Interviewer: Which surface does this nanobody cover on its target, a bacterial HEPN domain-containing protein?

Target sequence: MKSSDYDDAVSRAYYAVFHAAQALLLTEGERAETHKGIVMLFGLLFVKTGKFSKNIGKYLANLKDDRESGDYEVFSYIDKETAEAAISEAKQFLKEAKLYLEGLGVTF

Starting nanobody: QVQLQESGGGLVQAGGSLRLSCAASGNTFSRYAMGWYRQAPGKEREFVAAIFHQGRTIYADSVKGRFTISRDNAKNTVYLQMNSLKPEDTAVYYCASLANGYWGQGTQVTVSS

This is the structural model for those sequences.
């Protein structure tokens, strides 16, 4: 996979994760206005309460930092190992989000 | 963008009480989850309390039973009633808009023994 393909893949993973996180917030009657708000509210409503593990909360925070960091814009590429880790963490987040939503009776 | 201004800090003896206020600007305040965080010298900022737009509240274990968060949506204001204050509660207290990830400037609370 070329460097630009990794950047595209990470961007898609980022979008999917934050979309899923907002859907989770809505099950608690809350809505964030920014990705920073999504990370803060997810931590309080899902991690502090024990509904999701601290590792899952860390994946969300790491993915926000990776995408919103100036490091991406300054260096203009993501190496294979970084992209693969981000994609793996995104897949795990999405798997856990799906299982949680299915447990509530939400289908998608 | 939401602007947050804290007030009500000061010096108080251990066992005393203070009420912090946070005035928020904007016409959508009632739809936002709001919170309080604090930072003691040389320590990381830590969560204290949150109040959600439907009235649900969450507290850090260290303040449960002593602190109460509340909101007045007509005044766009969040309050933190702090009772039974201890020297370890000494910190700068920050109001936060949790839906946006924004912080106020902070207000100093000092609890003397």
């Amino acid at each position: 996979m070329k460097s630009s393909d990794y950047d595209d893949a990470v961007s898609r993973a980022y979008y999917a994760v934050f979309h899923a996180a907002q859907a989770l917030l809505l099950t608690e009657g809350e809505r964030a206005e920014t990705h920073k708000g999504i990370v803060m509210l997810f931590g309080l409503l899902f991690v502090k309460t024990g509904k999701f593990s601290k590792n899952i909360g860390k994946y969300l925070a790491n993915l926000k930092d990776d995408r919103e960091s100036g490091d991406y814009e300054v260096f203009s590429y993501i190496d294979k190992e970084t992209a693969e880790a981000a994609i793996s963490e995104a897949k795990q987040f999405l798997k856990e989000a799906k299982l949680y939503l299915e447990g509530l009776g939400v289908t998608f | 963008q939401v602007q947050l201004q804290e007030s009500g800090g000061g010096l108080v003896q251990a066992g005393g009480s203070l009420r912090l206020s946070c005035a928020a600007s904007g016409n959508t305040f009632s739809r936002y989850a709001m919170g309080w965080y604090r930072q003691a010298p040389g320590k990381e900022r830590e969560f204290v309390a949150a109040i959600f737009h439907q009235g649900r509240t969450i507290y850090a274990d260290s303040v449960k039973g002593r602190f109460t968060i509340s909101r007045d949506n007509a005044k766009n204001t969040v309050y933190l009633q702090m009772n039974s204050l201890k020297p370890e509660d000494t910190a700068v207290y920050y109001c936060a808009s949790l839906a946006n990830g924004y912080w106020g400037q902070g207000t100093q609370v000092t609890v003397s023994s």

Designer: It covers a hydrophobic helical patch, target Met40, Leu41, Leu44 and Leu45, bordered by the acidic Glu28, Glu30 and Glu33 and by Lys48. On the binder, Phe52 in CDR2 and Leu98 in CDR3 rest on the leucines, while framework residues Tyr37, Phe47 and Trp103 extend the cover. Numbering is sequential along each chain and follows no antibody scheme. All the structures and outcomes here are computed, and none is measured.

Interviewer: Would you expect Y32H+F52E+N100R+G101T to help this binder engage the target?

Designer: No, it should hinder engagement severely, and the variant has no reliable predicted pose. F52E puts a negative charge where a ring lay against target Glu30, Leu41 and Leu45. That is a plausible cause, though the mutations cannot be separated.

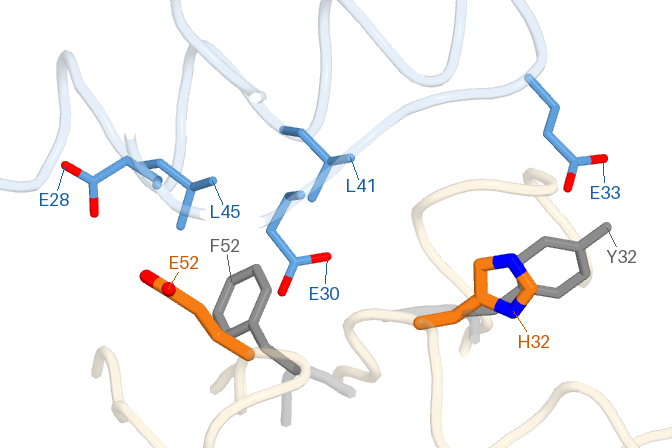
F52E and Y32H near target Glu30, Glu33, Leu41 and Leu45, with old side chains gray, new ones orange and target residues blue. Each close-up shows one of several predicted models, with close polar atoms joined by dashes; the description keeps to bonds found in a majority of the models.

Interviewer: Would Y32F+F52K disrupt binding?

Designer: Yes, predicted binding is weaker. Binder Phe32 still touches target Glu33. Lys52 forms a salt bridge with target Glu28 but leaves Leu41, while binder Arg56 loses its own bridge to that glutamate. The variant seems to give up hydrophobic contact merely to exchange one charge pair for another.

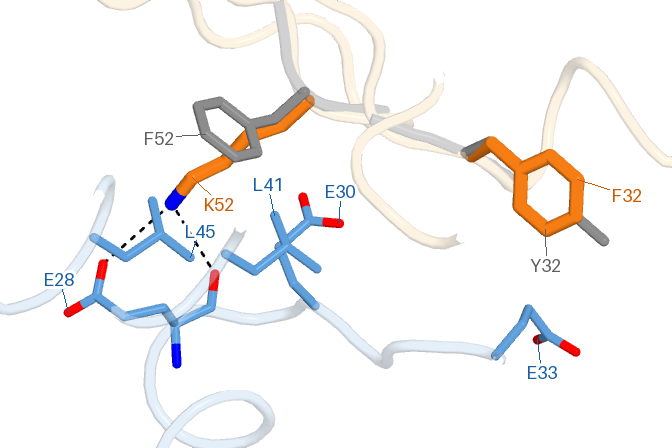
F52K and Y32F with target Glu28, Glu30, Glu33, Leu41 and Leu45.

Interviewer: Is the A50L+F52L+R56N+L98Y variant better, worse or a tie?

Designer: Worse, by prediction. Binder Leu50 reaches target Leu41 and Leu44, and Tyr98 adds target Met40. However, Leu52 falls short of target Leu41, and Asn56 loses the salt bridge to target Glu28. Those losses may outweigh the extra packing.

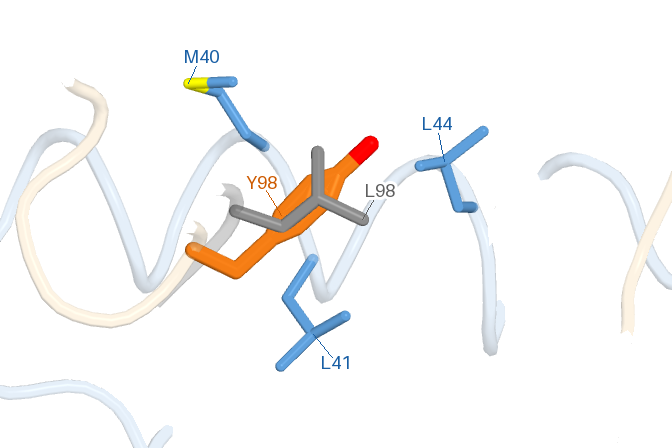
L98Y with target Met40, Leu41 and Leu44.

Interviewer: How's binding affected by F52W+H53F?

Designer: Negatively, in the prediction. Binder Trp52 gains a hydrogen bond to target Glu30 but no longer covers Leu41. Phe53 cannot make the hydrogen bond that His53 offered target Glu30, and finds no lasting partner. Bigger rings do not appear to fit better here.

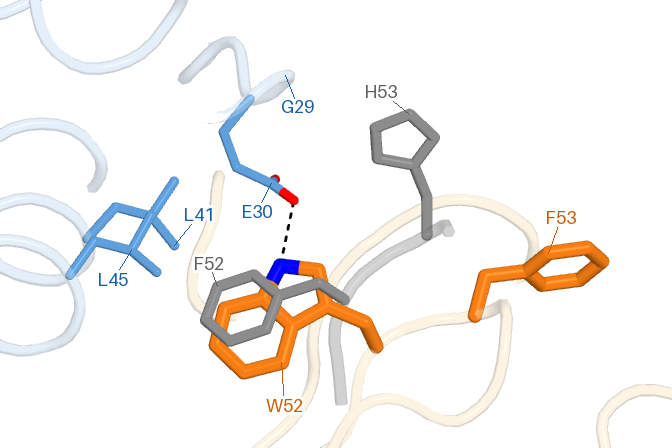
F52W and H53F with target Gly29, Glu30, Leu41 and Leu45.

Interviewer: Would you expect H53R+G101T to help?

Designer: Yes, it should help, and this variant becomes the incumbent, the design to beat. Binder Arg53 lies along target Glu30, hydrogen-bonds to it through its own backbone, and also bonds to the backbone of target Gly29. Thr101 settles against target Lys36 and Met40, which glycine only grazed. A positive side chain plausibly suits the acidic border, but either mutation could supply the gain.

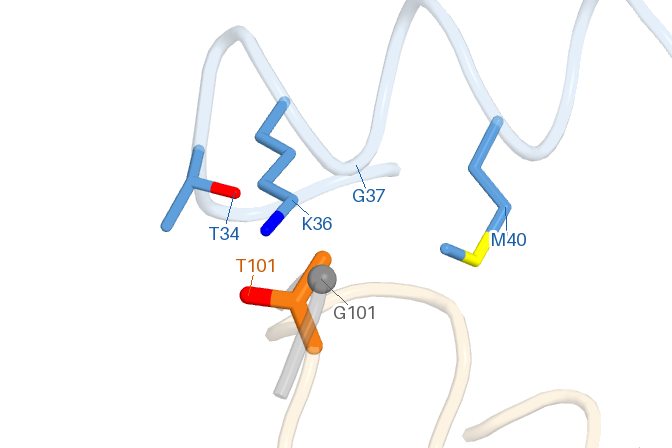
G101T with target Thr34, Lys36, Gly37 and Met40.

Interviewer: Would adding I58L+A99S disrupt binding?

Designer: No, predicted binding looks undisturbed, and the incumbent stays. Binder position 58 trades target Leu45 for Leu44. Ser99 adds contact with target Ala32 and a backbone hydrogen bond to Thr34. Losses elsewhere, including the hydrogen bond from binder Tyr32 to target Glu33, may cancel those gains.

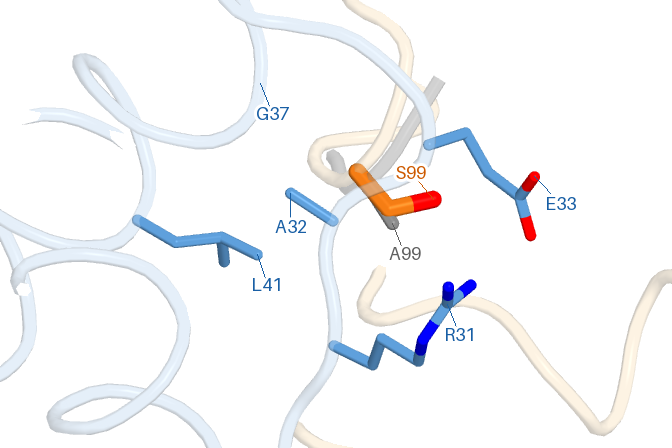
A99S with target Arg31, Ala32, Glu33, Gly37 and Leu41.

Interviewer: How would you tag F52Y+R53K: better, worse or tie?

Designer: Far worse, with no dependable pose predicted, although both mutations look conservative. A hydroxyl on binder residue 52 may sit badly among the target's leucines, and lysine may not reproduce the fit of Arg53 against target Gly29 and Glu30.

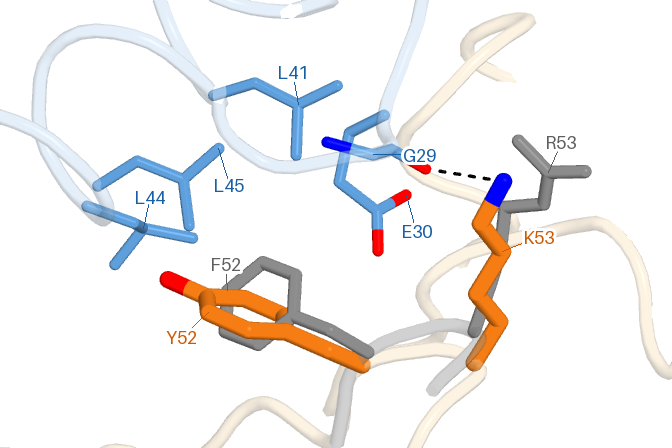
F52Y and R53K with target Gly29, Glu30, Leu41, Leu44 and Leu45.

Interviewer: How's binding affected by Y32L+I58K+Y59N+A99V?

Designer: Very negatively, according to the prediction, which cannot place the binder with confidence. Leu32 lacks the hydroxyl to bond with target Glu33, and Lys58 brings a positive charge toward target Lys48. Either might contribute.

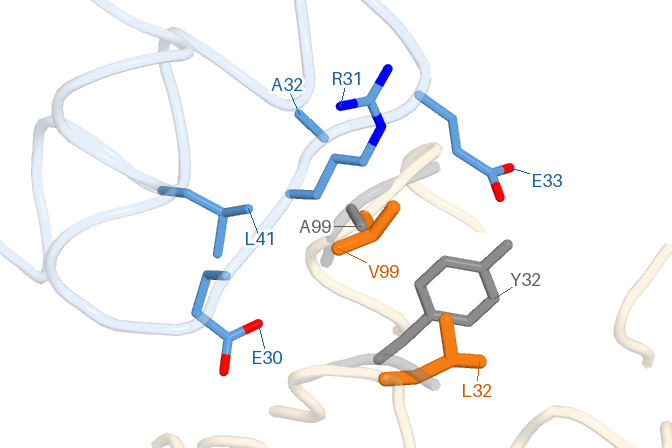
A99V and Y32L, laid onto the earlier design's pose, near target Glu30, Ala32, Glu33 and Leu41.

Interviewer: Should Y32E+A33W+I58V+N100L help engagement?

Designer: No, it should hinder it greatly, and no convincing complex emerges. Binder Glu32 could repel target Glu33, and tryptophan may be too large where binder Ala33 just brushed target Glu30 and Leu41.

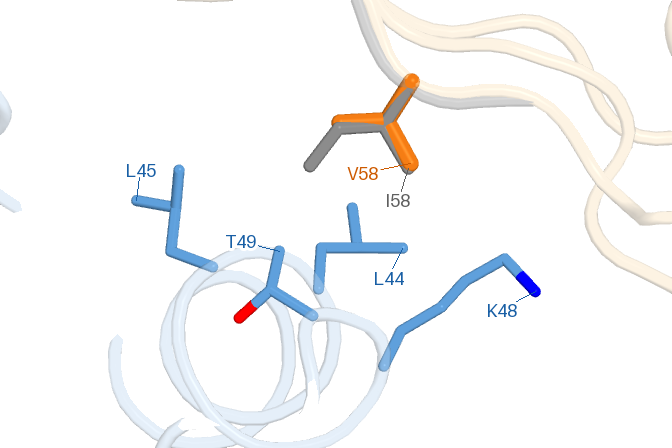
I58V, laid onto the earlier design's pose, with target Leu44, Leu45, Lys48 and Thr49.

Interviewer: Would A33F+F52L+A99K+N100D disrupt binding?

Designer: Yes, predicted binding is badly disrupted and the pose is uncertain. The variant removes the Phe52 ring from the target's leucines, adds bulk at binder positions 33 and 99, and places Asp100 near target Glu33. Crowding and charge repulsion are both possible.

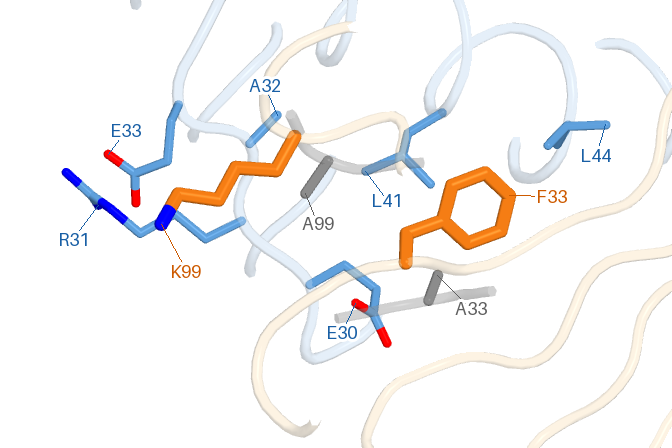
A99K and A33F with target Glu30, Ala32, Glu33, Leu41 and Leu44.

Interviewer: Better, worse or tie for R53H+N100V?

Designer: Far worse, as computed. Binder His53 hydrogen-bonds to target Glu30 but lacks arginine's packing there and its bond to target Gly29. Val100 touches target Glu33 as asparagine did, though a nonpolar group may suit that acid less well. These modest contact changes do not fully explain so large a drop.

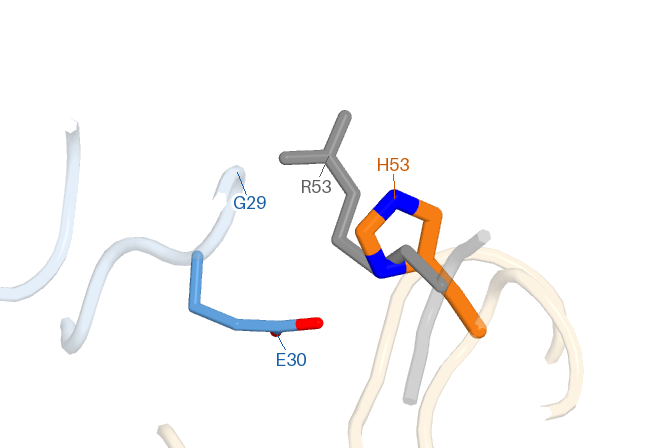
R53H with target Gly29 and Glu30.

Interviewer: What does A33T+I58N do to binding?

Designer: It is predicted to weaken it sharply, leaving no trustworthy pose. Binder Ile58 lay against target Leu45 and Lys48, and polar asparagine may fill that place poorly. Alternatively, even threonine may be too bulky at binder position 33.

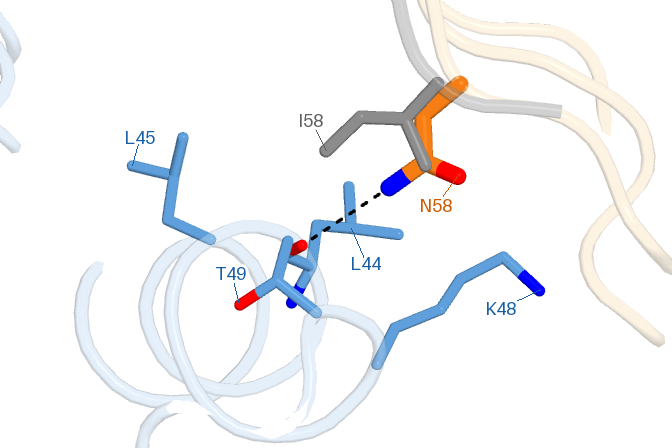
I58N with target Leu44, Leu45, Lys48 and Thr49.

Interviewer: Would you expect F52D+N100R to help?

Designer: No, it should hinder engagement severely, and the binder's placement is unresolved. Aspartate at 52 would leave the target's leucines uncovered and face target Glu30 with a like charge. The earlier variant with an acid at 52 also carried N100R, so the arginine may share the blame.

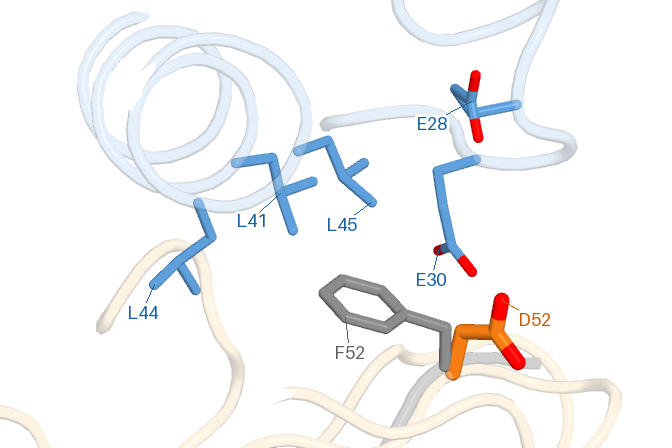
F52D, laid onto the earlier design's pose, with target Glu28, Glu30, Leu41, Leu44 and Leu45.

Interviewer: Would L98R+N100I disrupt binding?

Designer: Yes, heavily, in a prediction that gives no reliable pose. Binder Leu98 rests on target Leu41, where burying a charged arginine would probably be costly. Ile100 also removes a polar side chain beside target Glu33.

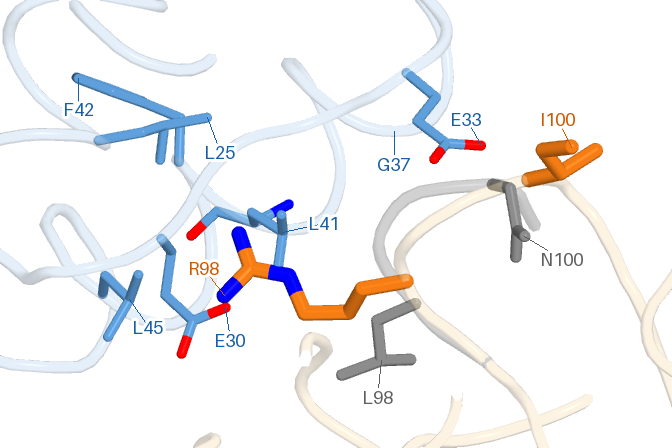
L98R and N100I, laid onto the earlier design's pose, near target Glu30, Glu33, Leu41 and Leu45.

Interviewer: Which tag fits Y32W+A33V+Y59F+T101R: better, worse or tie?

Designer: Worse by a wide predicted margin, with no clear docking arrangement. Binder Arg101 would bring positive charge close to target Lys36, and positions 32 and 33 both grow. Without a pose, these remain only possible causes.

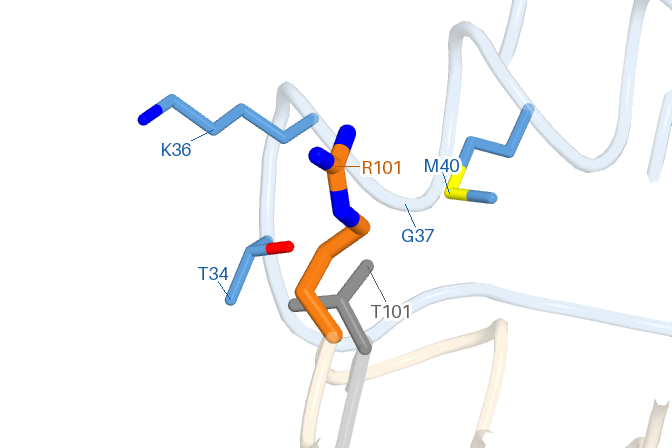
T101R with target Thr34, Lys36, Gly37 and Met40.

Interviewer: How's binding affected by Y59E+A99T+T101G+Y102L?

Designer: Positively, by prediction, so this becomes the incumbent, with Arg53 retained. Binder Thr99 keeps the backbone hydrogen bond to target Glu33 and adds packing against Ala32 and Glu33. Returning to Gly101 gives up packing on target Lys36 and Met40, and binder Tyr32 leaves target Glu33, but Leu98 regains target Leu44 and Asn100 regains its backbone bond to target Thr34. Glu59 only skims target Lys48, though their charges are complementary, and Leu102 makes no lasting contact. CDR3 may be seated better overall, but no single mutation can be credited.

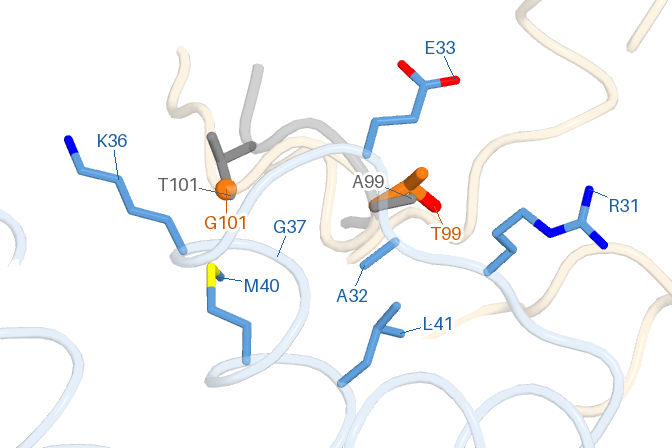
A99T and T101G with target Ala32, Glu33, Lys36, Gly37 and Met40.

Interviewer: Would you expect Q54D+I58L to help?

Designer: Yes, it should help, and both mutations join the incumbent. Binder Leu58 touches target Leu44 as well as Lys48, and Arg56 adds a hydrogen bond to the backbone of target Glu28. Asp54, like the glutamine before it, has no steady partner. Better packing is a reasonable guess, but I58L was also part of an earlier tie, so Asp54 or the changed background may matter.

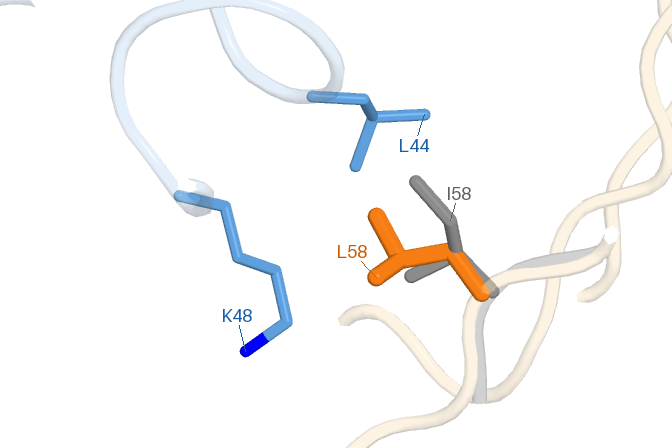
I58L with target Leu44 and Lys48.

Interviewer: Would L58S+G101D disrupt binding?

Designer: No, modelled binding is about the same, and the incumbent stays. Binder Ser58 largely lets go of target Leu44 and Lys48. Meanwhile, binder Asp101 forms a salt bridge with target Lys36, and binder Asp61 forms another with target Lys48. The new charge pairs may offset the lost packing.

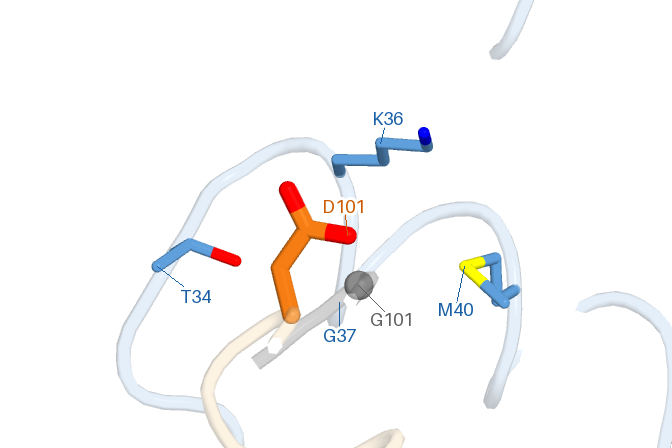
G101D with target Thr34, Lys36, Gly37 and Met40.

Interviewer: Is F52V+R53D+R56I+N100D better, worse or a tie?

Designer: Far worse, with no credible pose predicted. The binder loses the arginines that engage target Glu28 and Glu30, gains acids beside target Glu30 and Glu33, and has a smaller side chain over the leucines. Both charge matching and packing probably suffer.

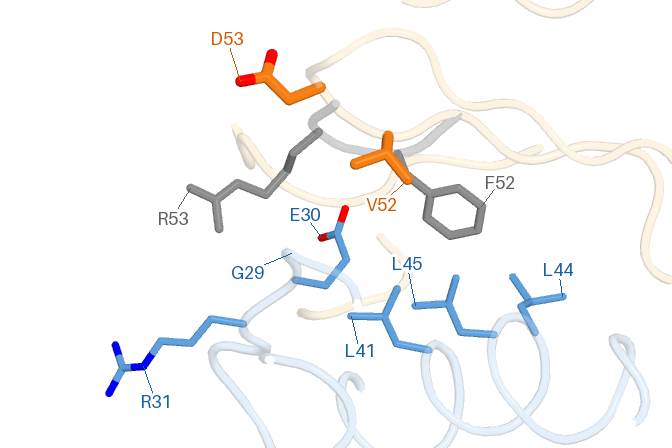
F52V and R53D, laid onto the earlier design's pose, near target Gly29, Glu30, Leu41 and Leu45.

Interviewer: Which design comes out best overall?

Designer: The one carrying H53R+Q54D+I58L+Y59E+A99T+Y102L. It is predicted to bind far better than the starting nanobody, and its interface is modelled with confidence.

Final sequence: QVQLQESGGGLVQAGGSLRLSCAASGNTFSRYAMGWYRQAPGKEREFVAAIFRDGRTLEADSVKGRFTISRDNAKNTVYLQMNSLKPEDTAVYYCASLTNGLWGQGTQVTVSS

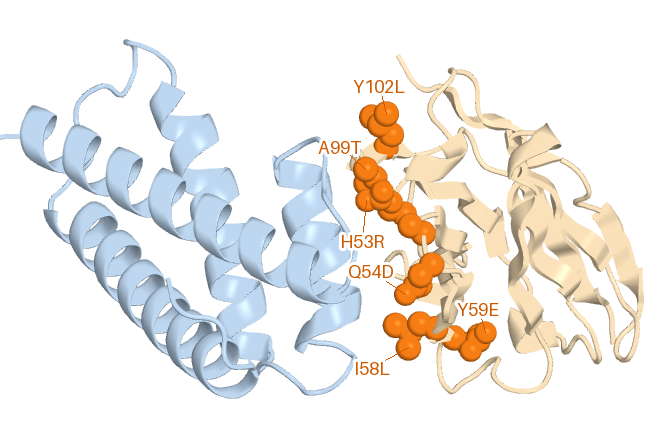
The whole final complex, with the target pale blue, the binder pale orange and side chains that differ from the start as orange spheres.

Interviewer: So what does this target want from a binder?

Designer: The predictions favor a hydrophobic center with a polar rim. Binder Phe52, Leu58 and Leu98, supported by framework Tyr37, Phe47 and Trp103, cover target Met40, Leu41, Leu44 and Leu45. On the acidic border, binder Arg56, Arg53 and Arg31 meet target Glu28, Glu30 and Glu33 respectively. In CDR3, the compact polar residues Thr99 and Asn100 lie along the target's loop, making backbone hydrogen bonds to its Glu33 and Thr34. Binder positions 58 and 101 allow some variety, with salt bridges apparently able to stand in for packing.

The predictions disfavor charges over the leucine patch, acids facing the glutamates, and removal of Arg53 or Arg56. Every variant that replaces binder Phe52 or Asn100, or enlarges Ala33, fares worse. Those mutations always come with others, so keeping these residues is a cautious inference.